Recognition of a DsrE family protein by a helical minibinder

The binder covered a patch of a DsrE family protein where the ends of two helices met the neighbouring strands and both chain termini. This surface mixed aromatic and aliphatic side chains with acidic and basic ones and with exposed backbone. No binding was measured for this study, and every structure and effect described is a prediction.

The target sequence, possibly one domain of a larger protein, was: MAVITVKVSGAPYGSEAFYNTMRFVLAALSEGHEVNVFLLGDAVAAARKGQETPEFPGLLEGAMPNAEELLKSAIRMGARVKACGVCCKQRAITQEDMVEGCSIGSMKDLANWIVYSDKSVDF

The 92-residue starting binder was: GLSMREAKLLYKIMPILRRAVVLGKDKDPQGVLEMIRRVVKDDGISLREVAERLANEDFIQELPEDAREDYRNDPRLRALLKRAIAYLRERA

Computed backbone of the complex, before any changes:
Amino acid sequence: MAVITVKVSGAPYGSEAFYNTMRFVLAALSEGHEVNVFLLGDAVAAARKGQETPEFPGLLEGAMPNAEELLKSAIRMGARVKACGVCCKQRAITQEDMVEGCSIGSMKDLANWIVYSDKSVDF
Amino acid sequence: GLSMREAKLLYKIMPILRRAVVLGKDKDPQGVLEMIRRVVKDDGISLREVAERLANEDFIQELPEDAREDYRNDPRLRALLKRAIAYLRERA
């Protein structure tokens, strides 16, 4: 068992960065590791409540990867999630806009997470 | 105060407790307590030393803010910590 800090800055849609980050996070949690997830830049949008992604039956069975649902899954498995406060403010995202289990954090929080973790991974 | 090695070990215990509460394992925590014992034993600091540092409430001031917030705001986490302290003492 290790403590892993995961930092992600890529947009939750339009690239695979957030999707691949969450695949790693869910796998690490399944292996019994403790995971801290820090959202930066465009990735903070993944924490917004009420995201709706279209389903296209017959093309992609099981729906599109919904970033909110991926994040909620990690939180339900015990991940700790923080979103950069400055990045949220720049995008008009408040604490009330975010899923339960995600909180506003600072670069100081990220620095401390990295120092106190066994490993850190950037996506 | 705590050395960096000690601080990292005590910090590592905090998310184990937090996740156990999130998953509802604090009601029957034997597996969680045994995981904590193994984490401490593998680190090489004695079980008794770790138990006594955790029992001294000042330890939390040496840890990152997320651990301090959890400690302050989660009575289930604090209760599980007390059980972990007792568990480590019994096996010291």

Binder helix 1 ran across the patch, from target V115 and Y116, past M1 and E34, to M77 and G78. Binder P64 and helix 5 met target N112, Y116, W113 and R80. Each design below was made by mutating the template, meaning the best binder up to that point, and was compared with it.

The first design carried A7S in helix 1, where the alanine only grazed target Y116. It was expected to be a much weaker binder, and no reliable bound arrangement emerged. So light a contact hardly explains the loss, although serine is more polar than alanine and less favourable in a helix.

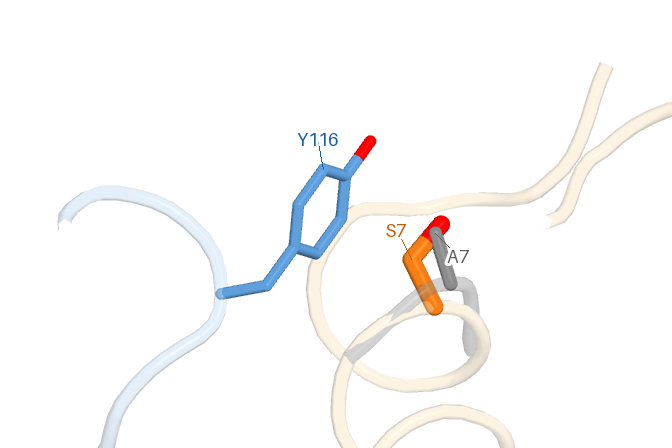
A7S beside target Y116, with the old side chain in gray, the new one in orange and target residues in blue. Throughout, dashed lines are the polar contacts of just the one model drawn; some don't hold up in repeat predictions, and the text doesn't count them.

M35K/A79K changed helices 2 and 6 at positions that had no lasting contact with the target. The pair was expected to help, and this design became the template. K35 lay against target M1, donated a hydrogen bond to the backbone of G32 and formed a salt bridge with E34, while binder K79 stayed clear of the target. Binder M4 also gained contact with target Y116, and binder V39 with target M1. Lysine's hydrocarbon stem and charged tip seem well matched to this corner, but the gain belongs to the two mutations together.

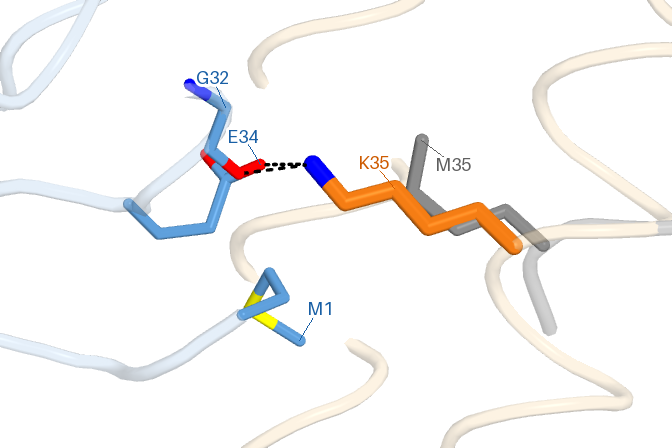
M35K with target M1, G32 and E34.

R18L replaced a helix 1 arginine that hydrogen-bonded to the backbone of target G78 and rested against target R80, despite their like charges. The mutation was expected to hurt badly, and the binder could not be placed with confidence. Leucine removes the charge repulsion but has no hydrogen-bond donor on its side chain, which suggests that the link to G78 outweighed the repulsion.

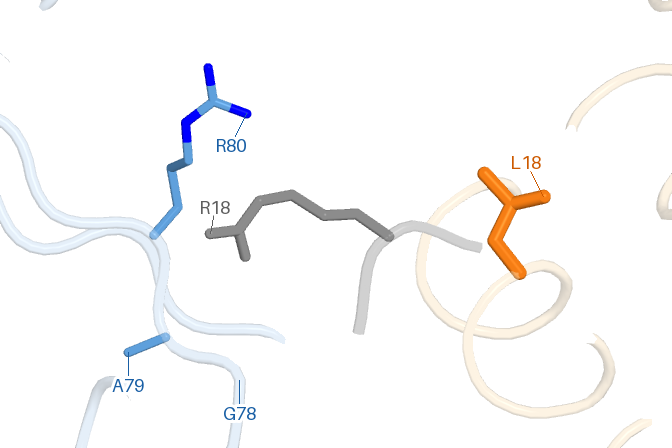
R18L, laid onto the earlier design's pose, with target G78, A79 and R80.

Y11L/P15Q altered successive turns of helix 1. In the template, Y11 hydrogen-bonded to target W113 and leaned on Y116, and P15 touched target E34. A much weaker binder was expected, with no dependable model of the complex. Leucine lacks the ring and hydroxyl of tyrosine, and glutamine may be too long for the space beside E34. Either mutation could have been responsible.

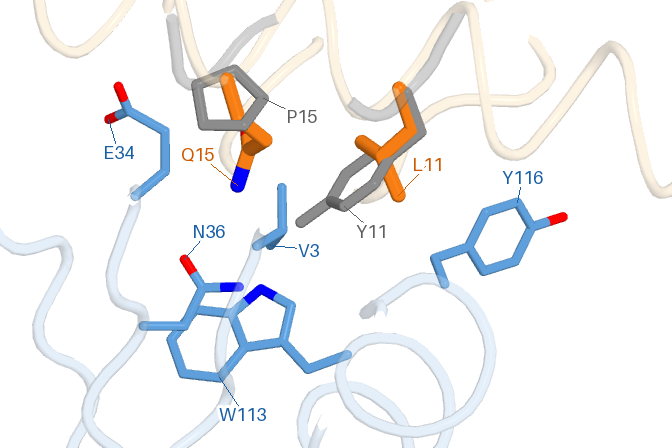
Y11L/P15Q, laid onto the earlier design's pose, with target V3, E34, N36, W113 and Y116.

R18D put a short acid in place of the arginine that contacted target G78 and R80. This was expected to hurt severely, and the binder's position became uncertain. Aspartate could in principle pair with R80, but it has little reach and cannot donate a hydrogen bond to a backbone carbonyl.

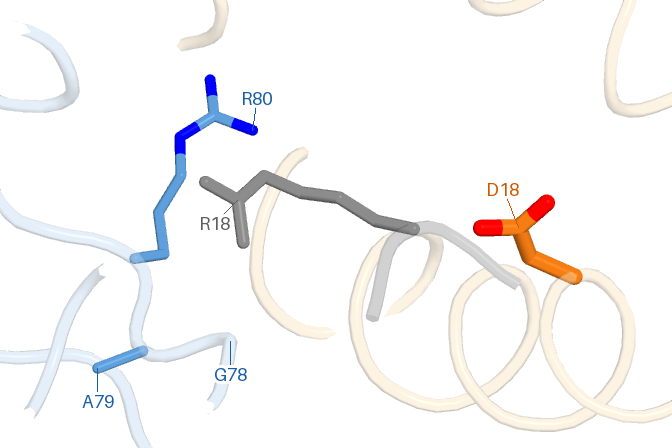
R18D, laid onto the earlier design's pose, with target G78, A79 and R80.

E62M changed a helix 4 glutamate that lay just within reach of target Y116. The design was expected to be a weaker binder. The backbone of M62 hydrogen-bonded to Y116 and binder D66 gained a salt bridge with target R80, but binder M4 lost its contact with Y116. The new bond did not involve the methionine side chain, so the added hydrophobic surface apparently found nothing useful to cover.

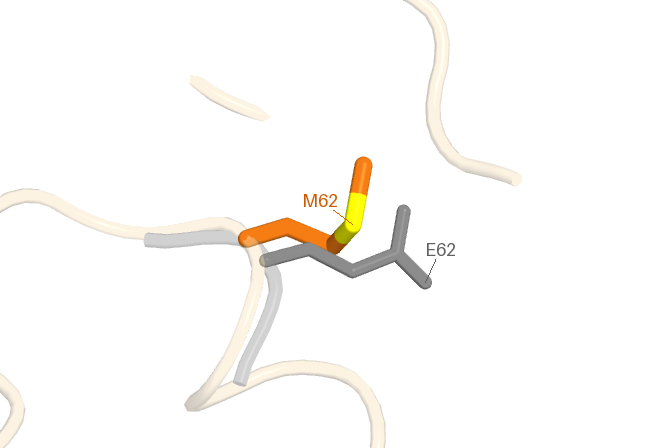
E62M, with no target residue close enough to be drawn.

R18E offered a longer acid at the position where arginine bonded to target G78 and lay alongside R80. It was expected to be a far weaker binder and yielded no credible complex. Extra reach did not rescue the charge reversal. A plausible reading is that the site favoured the flat guanidinium group, which can donate hydrogen bonds while stacking on another arginine.

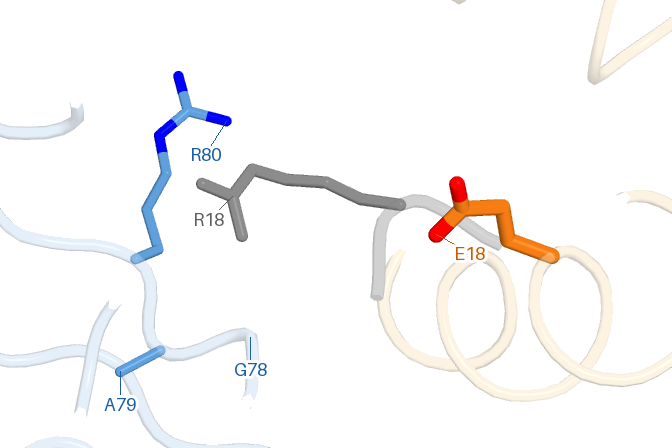
R18E, laid onto the earlier design's pose, with target G78, A79 and R80.

K12R/K35P changed two lysines flanking target M1. K12 touched M1 and V3 and formed a salt bridge with D118, while K35 engaged M1, G32 and E34. Together the mutations were expected to hurt greatly, and the mode of binding was left unresolved. Proline cannot make lysine's polar contacts and may distort helix 2. Arginine keeps the charge at position 12 with a bulkier tip, but its separate effect remained unknown.

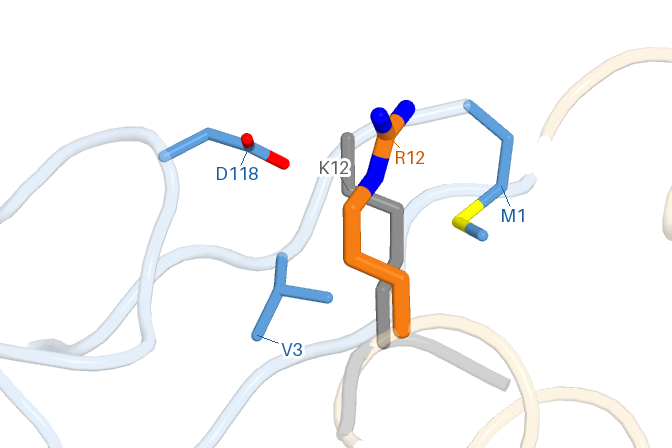
K12R with target M1, V3 and D118.

P64F introduced an aromatic ring into the loop before helix 5, where proline nestled against target N112 and Y116. The result was expected to be a much weaker binder, and no trustworthy placement was found. Proline probably both shaped the loop and fitted the available space, whereas phenylalanine is larger and leaves the backbone freer.

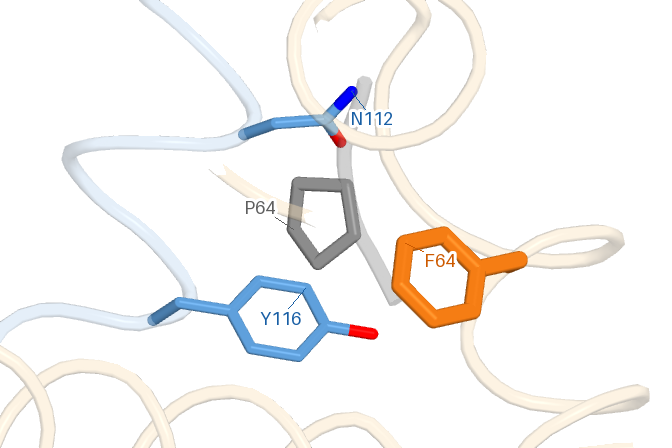
P64F, laid onto the earlier design's pose, with target N112 and Y116.

D70N neutralized a helix 5 aspartate that formed a salt bridge with target R80. This mutation was expected to hurt a great deal, leaving the bound structure in doubt. Asparagine is nearly the same size and shape, so the missing charge is the likely cause. The acid may also have made the closeness of binder R18 and target R80 tolerable.

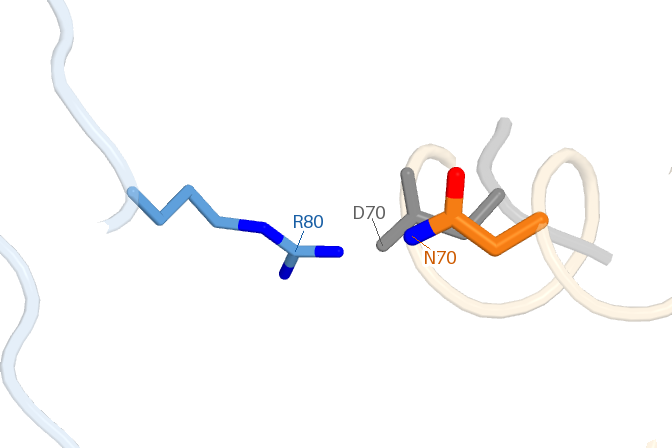
D70N with target R80.

E65K reversed a charge in helix 5, where the glutamate skimmed target D109. It was expected to hurt. The lysine remained at the fringe of D109 without forming a salt bridge, although binder K8 gained a hydrogen bond to the backbone of target V115. The contacts do not explain the decline. One possibility is that a positive charge suited the start of the helix less well than an acid.

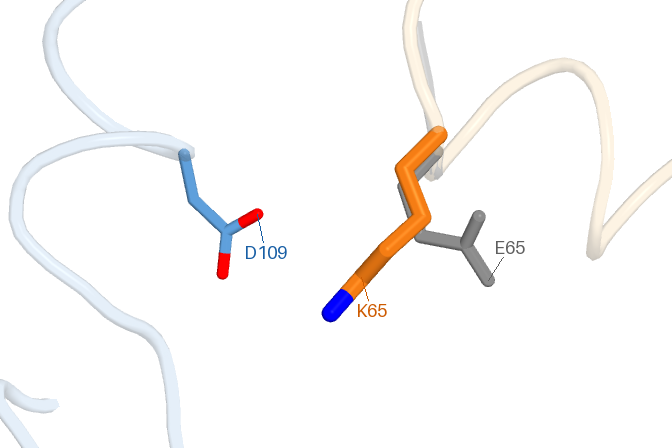
E65K with target D109.

Y11V shortened the residue that hydrogen-bonded to target W113 and lay against Y116. The design was expected to be a far weaker binder, and its docking was unreliable. Valine offers neither an aromatic face nor a hydroxyl, and its branching is unfavourable in a helix. This single mutation pointed to a need for tyrosine's reach and chemistry, and made Y11L a plausible cause of the earlier paired loss.

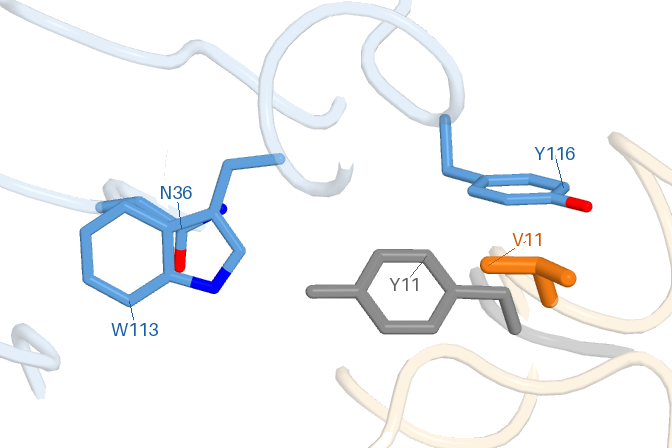
Y11V with target N36, W113 and Y116.

R18K/V39I combined two conservative mutations, one at the arginine contacting target G78 and R80, the other at a helix 2 valine touching target M1. They were expected to hurt heavily, and no convincing complex was obtained. Lysine keeps the charge but lacks arginine's planar head, in line with the other results at position 18. Isoleucine could also have crowded M1, so the cause cannot be assigned.

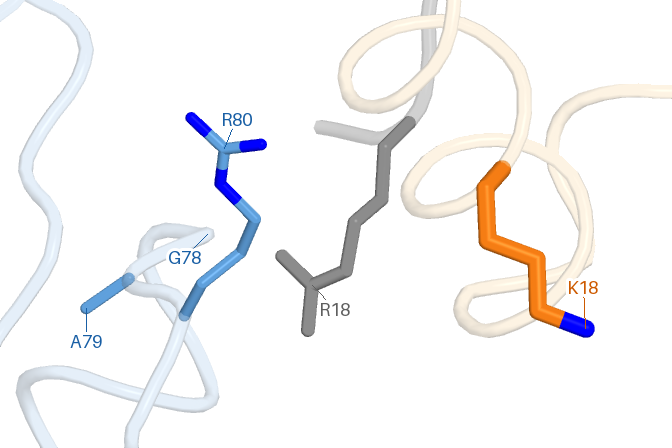
R18K with target G78, A79 and R80.

E62G/E65D shortened two peripheral glutamates, which brushed target Y116 and D109 respectively. A much weaker binder was expected. Neither new residue kept a regular contact with the target. Binder D66 gained a salt bridge with target K82, but binder R19 lost its bridge to target E34, and binder P64 drew away from target N112. Because the mutations flanked P64, they may have loosened or shifted its loop, though their separate roles were not resolved.

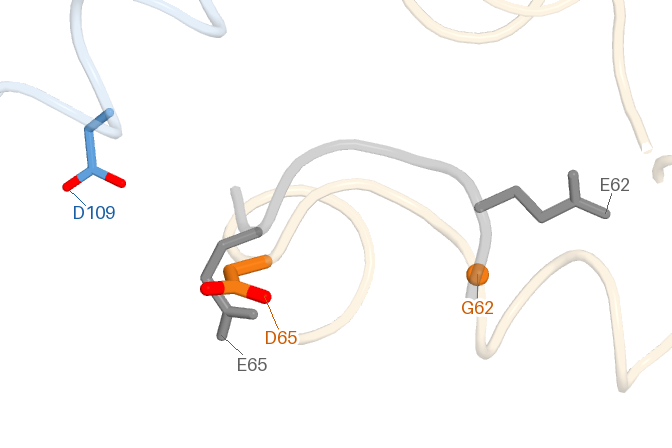
E62G/E65D with target D109.

R76K exchanged one basic residue for another in binder helix 6, where the arginine had no persistent target contact. The design was expected to be a stronger binder and became the template, retaining M35K/A79K. The lysine did not engage the target either, so direct contacts offer no explanation. An effect within the binder's own fold is possible.

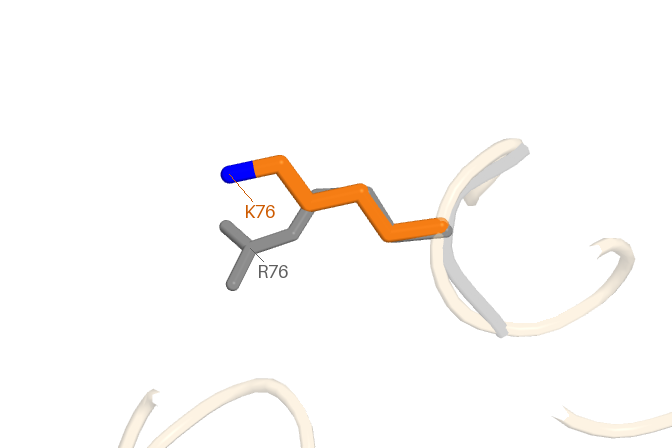
R76K, with no target residue close enough to be drawn.

K35A trimmed the helix 2 lysine that touched target M1, hydrogen-bonded to G32 and paired with E34. It was expected to hurt sharply. Alanine no longer held any contact with the target, and salt bridges that binder E69 made in this template with target R80 and K82 also disappeared. The result isolated the value of K35 in this background and supported the inference that it had contributed to the earlier paired gain.

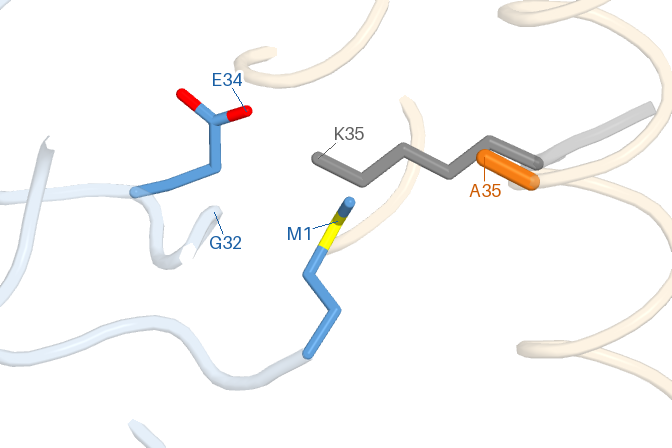
K35A with target M1, G32 and E34.

P15A replaced the proline in the middle of helix 1, which sat against target E34. This was expected to help, and the design became the template. Alanine kept the contact with E34, and binder D66 gained both close contact and a salt bridge with target R80. Meanwhile the salt bridges from binder R19 to target E34, and from binder E69 to target R80 and K82, were lost. The benefit therefore probably came from a more regular helix, since alanine stays small while restoring the backbone amide hydrogen that proline lacks.

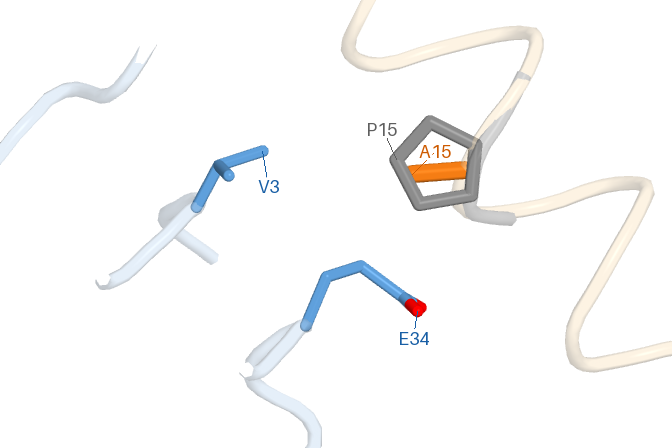
P15A with target V3 and E34.

E62A shortened the helix 4 glutamate, whose backbone in this template hydrogen-bonded to target Y116. The design was expected to bind about as well as the template, which was kept. Alanine preserved the backbone bond, suggesting that the acid itself mattered little here. The earlier results with methionine, and with glycine alongside E65D, nevertheless caution against treating the position as freely variable.

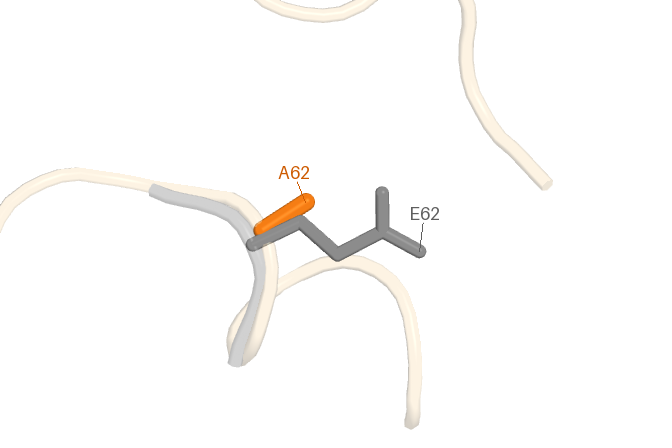
E62A, with no target residue close enough to be drawn.

The best design overall carried P15A/M35K/R76K/A79K. It had a confidently modelled interface and was expected to be a much stronger binder than the starting protein.

Its sequence was: GLSMREAKLLYKIMAILRRAVVLGKDKDPQGVLEKIRRVVKDDGISLREVAERLANEDFIQELPEDAREDYRNDPKLRKLLKRAIAYLRERA

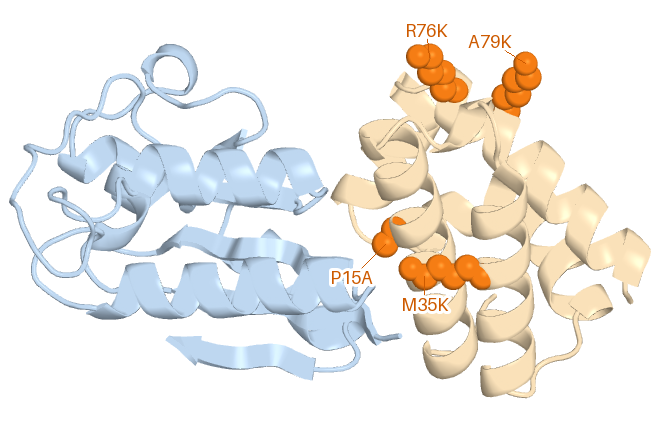
The final complex, with the target in pale blue, the binder in pale orange and the side chains that differ from the start as orange spheres.

Against this target, the predictions favoured a regular helix 1 carrying tyrosine at position 11 and arginine at 18. In the final model, Y11 hydrogen-bonded to target N36 and W113 and lay against Y116, while R18 bonded to the backbone of target G78 beside R80. Small residues suited the spaces between, with alanine at 7 against target Y116 and at 15 against target E34. Binder K12 paired with target D118, and binder R19 bonded to the backbone of target L29, H33 and M77, though neither was tested by a mutation of its own.

Around that helix, the predictions favoured lysine at 35 for target M1, G32 and E34, proline at 64 against target N112 and Y116, and an acid at 70 facing target R80, which binder D66 also engaged. Lysine was preferred to arginine at binder position 76 for reasons the interface did not reveal. The predictions argued against serine at 7, small aliphatic replacements for Y11, leucine or acids at 18, a bulky ring at 64, and removing the charge at 35 or 70. They also warned against choosing mutations by charge complementarity alone, since placing an opposite charge near target R80 or D109 gave designs expected to be weaker binders.